# Replacements in a minibinder against replication factor A protein 3

The target is replication factor A protein 3 from Gigasporaceae, or possibly one domain of it.

Target sequence: MSSENPRSPRINSALRAKYRGETVRLIGKVLEASSKTAKLEASDKGQVQVVLKPGLDEPLNPESYIEVIGRVNDDLSIKEYNHLAIRDPFDLEAYDLAVQLWQRYPNIF

Starting binder sequence: SLSKKYKKTFERLDKLFDKLAKTDKKKYEKALKKLKKKVDRFRNEQGDRTLNSKEIKKLFKILEEFIEEVEQ

This is the structural model for those sequences.
Amino acid sequence: MSSENPRSPRINSALRAKYRGETVRLIGKVLEASSKTAKLEASDKGQVQVVLKPGLDEPLNPESYIEVIGRVNDDLSIKEYNHLAIRDPFDLEAYDLAVQLWQRYPNIF
Amino acid sequence: SLSKKYKKTFERLDKLFDKLAKTDKKKYEKALKKLKKKVDRFRNEQGDRTLNSKEIKKLFKILEEFIEEVEQ
């Protein structure tokens, strides 16, 4: 587990294929959730399936925003290591531009 | 909207670097190093926190000011 790597790349749904097998950070809006899985709308509006870590007592709330840190599986789902609730108003579209900056200029961002 | 403003800033940055890379390689590399220093300072101040909307706004302000500095 690479929880000691604070610089895991920030990605959107389309970038998952590039980062198979790697630990990533993805912010999304919860569309639906159970105790075992969640479906998120990522910053590029793509849907991402997340395999939640065990021990979650209650499902994530639909329409809430979370940041997931996890490993991208071969099927492009993300195995959750941790998640963080985002409580402030959040602009996914602006976040996607930041993701694109990181990808466009990887030696700067 | 803020997203339209940020997209315009991003496009200006792309155009600036594309122009410099084609016309003045030394100025291009100097500009890259200058921007990297500004972004590194931003990242160090940010630390490991989630990149919230306030931090995104700060980032794009840094880009805007950098573009103006280089275009002068």
């Amino acid at each position: 587990m690479s929880s000691e790597n604070p610089r895991s790349p920030r990605i959107n749904s389309a970038l998952r294929a590039k980062y198979r097998g790697e630990t990533v950070r993805l912010i999304g809006k919860v569309l639906e959730a159970s105790s075992k899985t969640a479906k998120l709308e990522a910053s590029d509006k793509g849907q991402v399936q997340v395999v939640l870590k065990p021990g979650l007592d209650e499902p994530l709330n639909p329409e809430s925003y979370i940041e997931v840190i996890g490993r991208v599986n071969d099927d492009l789902s993300i195995k959750e290591y941790n998640h963080l609730a985002i409580r402030d108003p959040f602009d996914l579209e602006a976040y996607d531009l930041a993701v694109q900056l990181w990808q466009r200029y990887p030696n700067i961002f | 909207s803020l997203s339209k403003k940020y997209k315009k800033t991003f496009e200006r940055l792309d155009k600036l670097f594309d122009k410099l890379a084609k016309t003045d390689k030394k100025k291009y590399e100097k500009a890259l190093k200058k921007l990297k220093k500004k972004v590194d300072r931003f990242r160090n101040e940010q630390g490991d926190r989630t990149l919230n909307s306030k931090e995104i706004k700060k980032l794009f302000k840094i880009l805007e000011e950098f573009i103006e500095e280089v275009e002068q």

Every structure and binding outcome described here is computed, not measured.

## 1. K36M, L51I, I56K and F60Y

Binder Lys36 (helix 2) grazes target Asn107 and Ile108, and loop residue Leu51 contacts target Arg10, Tyr95 and Trp102. In helix 3, Ile56 meets target Ala94 and Tyr95, and Phe60 target Leu97 and Leu101. When introduced together, these replacements are predicted to impair binding severely. The mutant cannot be placed reliably on the target. Burying a charge at position 56 may be costly, but no replacement is isolated.

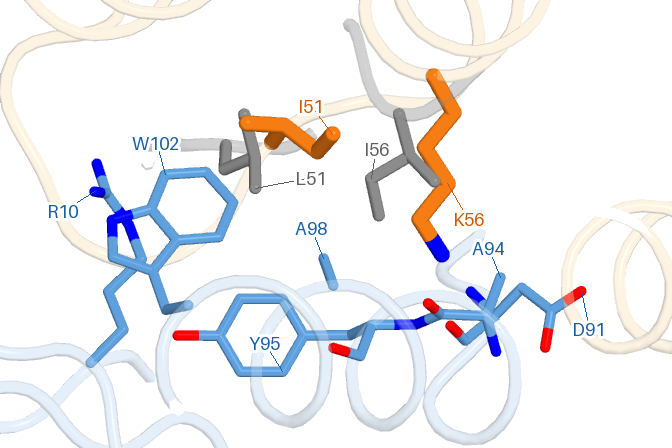
L51I and I56K, overlaid on the earlier pose near target Ala94, Tyr95 and Trp102, with old side chains gray, new ones orange and target residues blue. Only one of the repeated predictions is pictured each time, with dashes for its possible hydrogen bonds; a bond that most other predictions lack is treated as absent in the text.

## 2. L13F and L51M

Binder Leu13 (helix 1) rests on target Tyr105, and Leu51 on target Arg10, Tyr95 and Trp102. The pair appears beneficial to predicted binding and becomes the running best. Phe13 additionally reaches target Phe109, while Met51 keeps all three partners. A larger ring or a more flexible chain may fit this largely hydrophobic surface better.

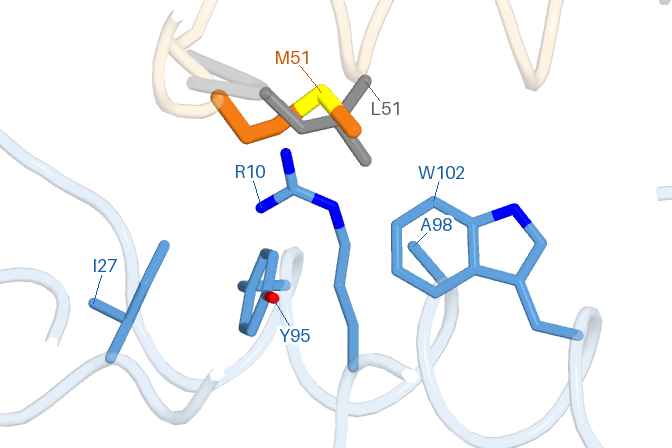
L51M with target Arg10, Tyr95 and Trp102.

## 3. D14E and M51V

Binder Asp14 (helix 1) forms a salt bridge with target Arg104 and a hydrogen bond with Tyr105. Met51 contacts target Arg10, Tyr95 and Trp102. This mutant's predicted affinity is lower than that of the running best. Glu14 keeps the salt bridge but not the hydrogen bond, and the short Val51 misses Trp102. Either loss could contribute.

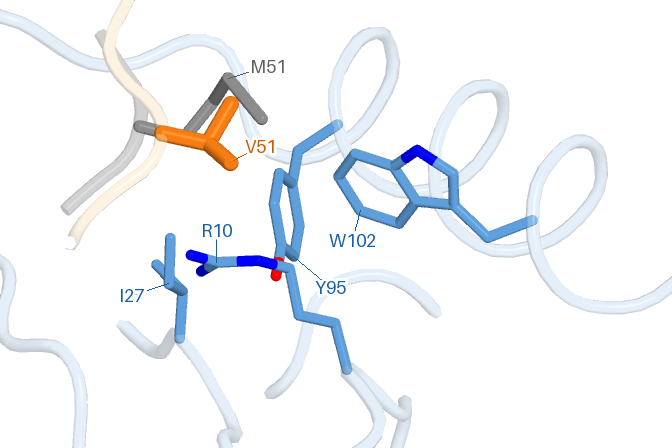
M51V with target Arg10, Tyr95 and Trp102.

## 4. F60L

Binder Phe60, in helix 3, lies against target Leu97. With F60L in place, the binder is expected to underperform the running best. Leu60 finds no stable partner, and hydrogen bonds to target Arg7, Arg25 and Asp91 disappear elsewhere. Leucine is probably too small to reach the target helix.

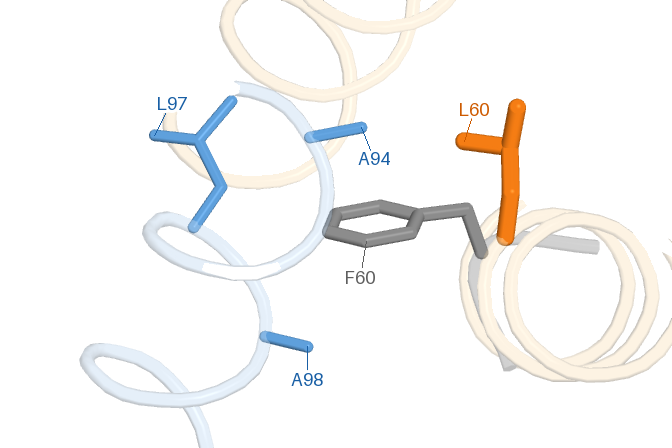
F60L with target Ala94, Leu97 and Ala98.

## 5. K7I and M51Y

Binder Lys7 (helix 1) leans on target Leu97, and Met51 on target Arg10, Tyr95 and Trp102. Following these replacements, modelled affinity decreases relative to the running best. Both new residues keep the same partners, so the contacts offer little explanation, although a rigid tyrosine might fit less readily than methionine.

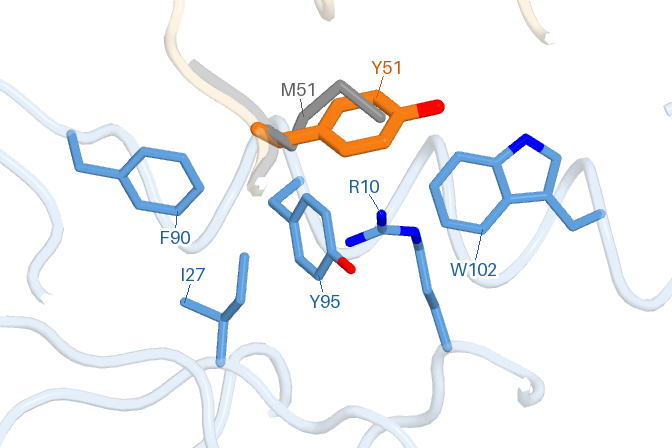
M51Y with target Arg10, Phe90, Tyr95 and Trp102.

## 6. F10L, D18E, K36E and M51L

Binder Phe10 (helix 1) spans target Gln100, Leu101 and Arg104, while Asp18 has no stable partner. Lys36 touches target Ile108, and Met51 target Arg10, Tyr95 and Trp102. Introduced together, the replacements impair predicted binding. Leu10 retains only Leu101, neither glutamate engages the target, and Leu51 misses Trp102, although it reached that residue in the starting binder. Reduced packing overall is a plausible cause.

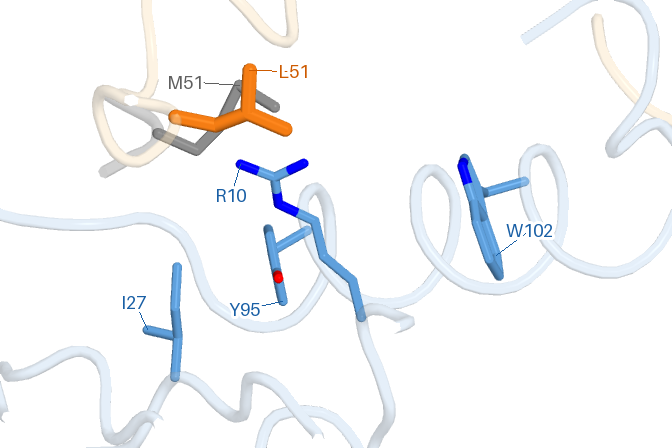
M51L with target Arg10, Tyr95 and Trp102.

## 7. S3A, F17Y, A21S and T50V

In binder helix 1, Ser3 hydrogen-bonds to target Asp91 and touches Glu93, and Phe17 covers target Tyr105 and Ile108. In the loops, Ala21 has no lasting contact, while Thr50 hydrogen-bonds to target Glu67 and contacts Leu84 and Ile86. The set appears inconsequential for predicted binding and is not retained. Ala3 touches Glu93 and Ala94, Ser21 stays free, and Tyr17 and Val50 preserve the packing. The two lost hydrogen bonds seem dispensable, though a new salt bridge from binder Asp48 to target Arg25 may compensate.

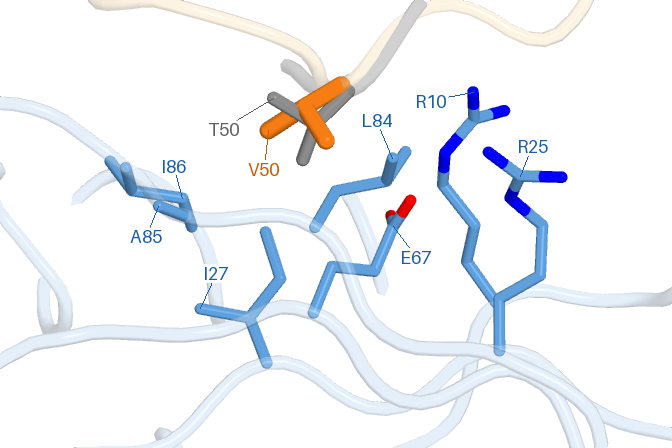
T50V with target Glu67, Leu84 and Ile86.

## 8. L63F

Binder Leu63, in helix 3, contacts target Leu101 and Phe109. The L63F mutant's computed affinity is lower than that of the running best. Phe63 adds target Ile108, but binder Phe13 loses target Phe109 and binder Leu59 loses target Ala98. The ring may crowd its neighbours in an already filled hydrophobic cluster.

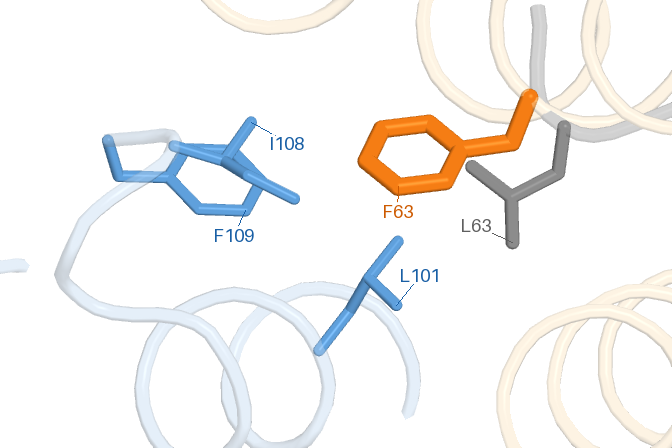
L63F with target Leu101, Ile108 and Phe109.

## 9. S53N

Binder Ser53, at the start of helix 3, hydrogen-bonds to the backbone of target Pro89. With S53N in place, the binder is predicted to outbind the running best, which it replaces. Asn53 bonds to the backbone of both Pro89 and Asp91 and rests on target Phe90. Binder Met51 exchanges target Arg10 for Phe90. The amide, able to donate and accept hydrogen bonds, likely complements this exposed target loop.

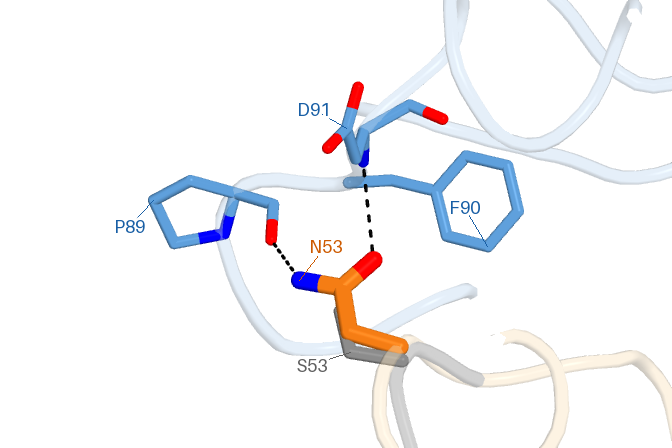
S53N with target Pro89, Phe90 and Asp91.

## 10. K7D, F13V, D14E and F60Y

Binder Lys7 contacts target Leu97, Phe13 target Tyr105 and Phe109, and Phe60 target Leu97 and Ala98. Asp14 bonds to target Arg104 and Tyr105. Following these replacements, predicted affinity falls far below that of the running best. Asp7, Val13 and Tyr60 only skim the target, Glu14 keeps just the salt bridge, and binder Leu59 loses target Ala98, Leu101 and Trp102. The hydrophobic centre of the interface seems to loosen as a whole.

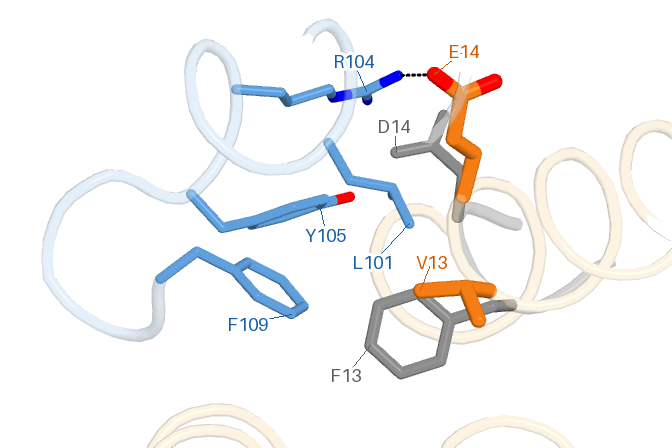
D14E and F13V with target Leu101, Arg104, Tyr105 and Phe109.

## 11. S3A and T50I

Binder Ser3 now touches only target Glu93. Thr50 hydrogen-bonds to target Glu67 and contacts Leu84 and Ile86. When introduced, the pair has essentially no effect on modelled binding, and the running best stands. Ala3 keeps Glu93, and Ile50 preserves the packing without the hydrogen bond. As with valine, a branched shape seems sufficient at position 50.

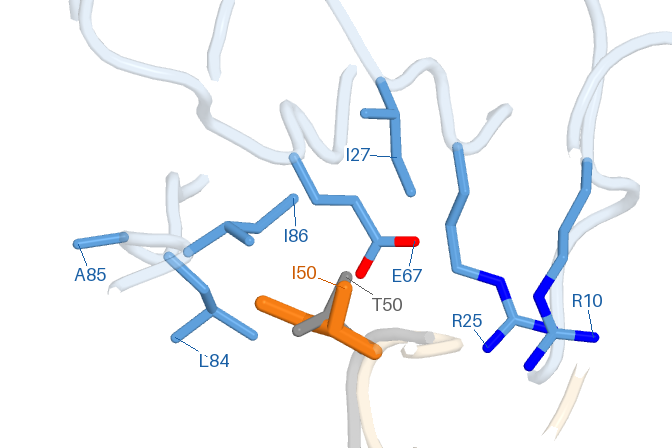
T50I with target Glu67, Leu84 and Ile86.

## 12. D48N and N53Q

Binder loop residue Asp48 makes a backbone hydrogen bond with target Arg25, and Asn53 engages target Pro89, Phe90 and Asp91. These replacements appear detrimental to predicted binding. Asn48 keeps its bond, but Gln53 loses the one to Pro89, and binder Met51 leaves Phe90. Glutamine may be too long to bridge both backbone sites, though the lost charge at position 48 could also matter.

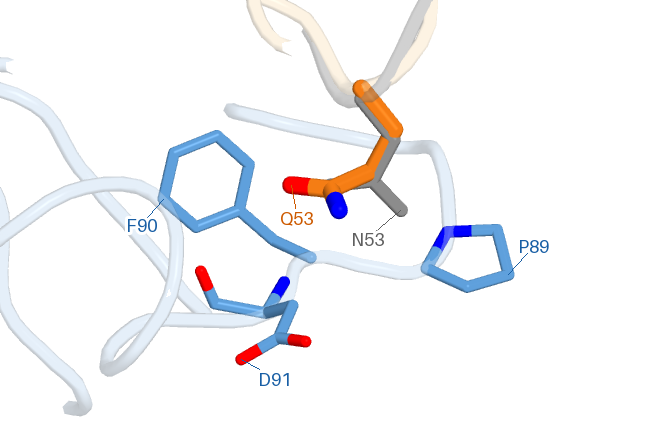
N53Q with target Pro89, Phe90 and Asp91.

## 13. F17E, Q46I, N52Q and N53S

Binder Phe17 covers target Tyr105 and Ile108, and Asn53 bonds to the target backbone at Pro89 and Asp91. Gln46 (helix 2) and Asn52 (loop) brush target Arg10 and Phe90, respectively. This mutant's expected affinity is lower than that of the running best. Glu17 loses Ile108, Ser53 makes neither hydrogen bond, and Ile46 and Gln52 remain marginal. The decline fits the earlier preference for Asn53, but a charge beside Ile108 may contribute.

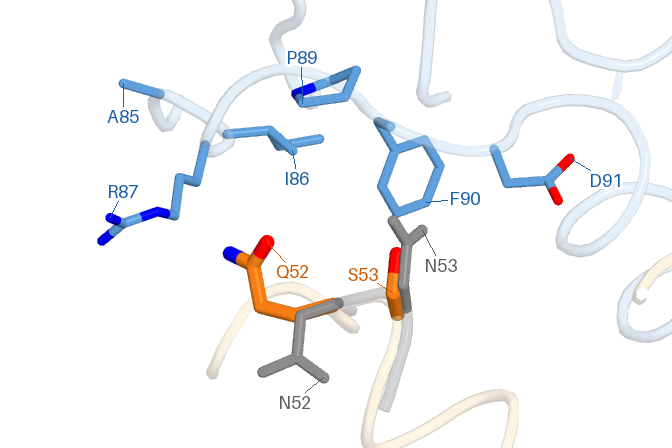
N53S and N52Q with target Ile86, Pro89, Phe90 and Asp91.

## 14. D14E, F17G, N53L and F60Y

Binder Asp14 bonds to target Arg104 and Tyr105, and Asn53 to target Pro89 and Asp91. Phe17 contacts target Tyr105 and Ile108, and Phe60 target Leu97 and Ala98. With these replacements in place, the binder is predicted to underperform the running best. Glu14 keeps both bonds this time, and Tyr60 hydrogen-bonds to the Leu97 backbone. Gly17 loses its contacts and the nonpolar Leu53 cannot make the side-chain hydrogen bonds, making these the likelier causes.

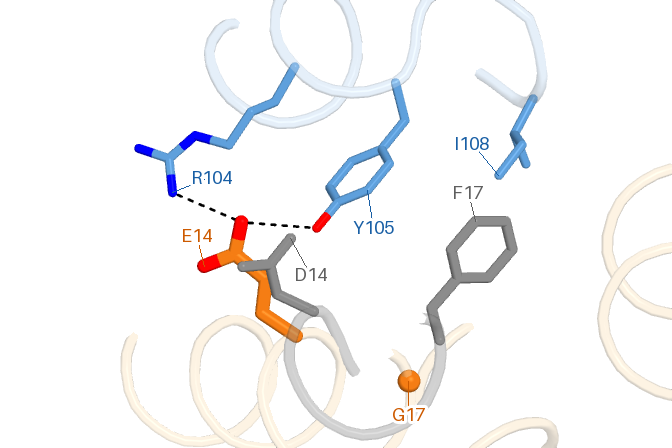
D14E and F17G with target Arg104, Tyr105 and Ile108.

## 15. S3A, K22G, K25D and L63V

Binder Ser3 touches target Glu93, and Leu63 target Leu101 and Phe109. Loop residues Lys22 and Lys25 have no stable target partner. Following these replacements, computed affinity increases, and the mutant becomes the running best. Ala3 keeps Glu93, Val63 retains only Phe109, and Gly22 and Asp25 stay clear. Elsewhere, binder Leu35 gains target Phe109, and binder Gln46 and Arg49 gain hydrogen bonds to target Arg10 and Arg25, respectively. The smaller Val63 or the altered loop may let the binder settle better, but neither is isolated.

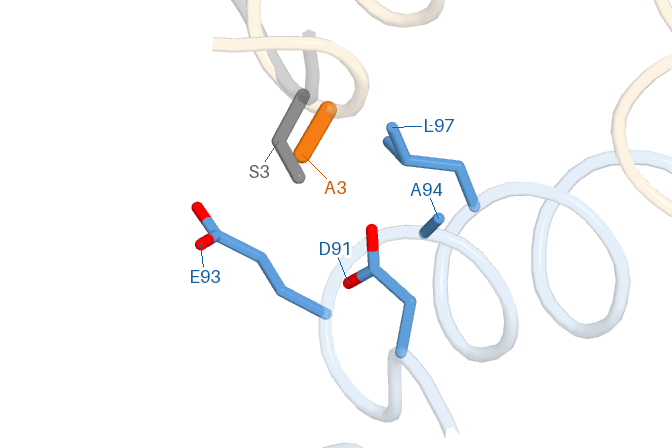
S3A with target Asp91, Glu93 and Ala94.

## 16. F13Q

Binder Phe13 contacts target Tyr105 and Phe109. When introduced, F13Q has no appreciable effect on predicted binding and is not retained. Gln13 lies only loosely against the target, while binder Ser1 gains a hydrogen bond to target Asp91. The ring therefore seems dispensable in this background.

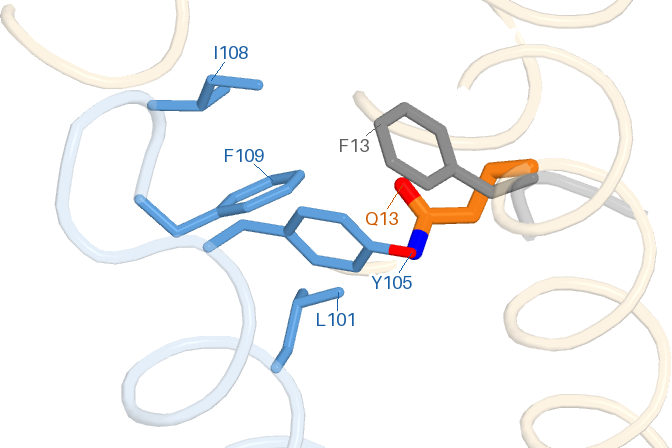
F13Q with target Leu101, Tyr105 and Phe109.

## Final design and preferences of the target

The overall best is mutant 15, carrying S3A, L13F, K22G, K25D, L51M, S53N and L63V. It has a confidently modelled interface and is predicted to bind far better than the starting binder.

Final binder sequence: SLAKKYKKTFERFDKLFDKLAGTDDKKYEKALKKLKKKVDRFRNEQGDRTMNNKEIKKLFKIVEEFIEEVEQ

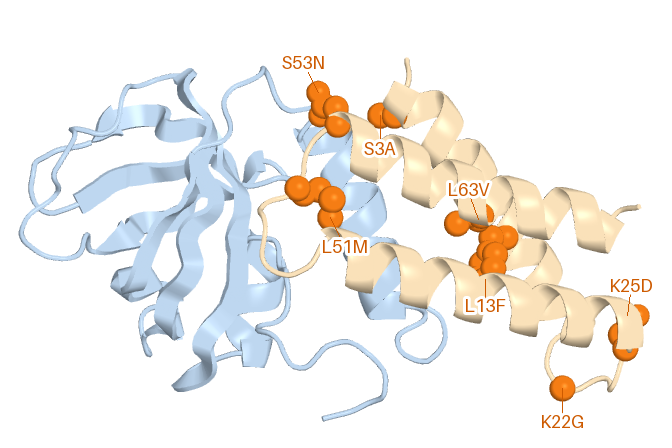
The final complex, with the target pale blue, the binder pale orange and side chains that differ from the start as orange spheres.

The predictions favor hydrophobic coverage of the target's Ala94–Phe109 stretch by binder Phe10, Phe17, Ile56, Leu59 and Phe60, with a modest aliphatic residue at position 63. They also favor flexible Met51 against target Tyr95 and Trp102, Asn53 bonding to the target backbone at Pro89 and Asp91, and Asp14 paired with target Arg104 and Tyr105. Binder positions 3 and 13 seem tolerant, and position 50 accepts threonine, valine or isoleucine.

Single replacements support Asn53 and argue against leucine at position 60 and phenylalanine at position 63. The predictions also disfavor Glu14, Tyr60, Lys56, smaller residues at positions 10 and 17, and departures from Met51 or Asn53, but less certainly, because these mutants all carry other replacements.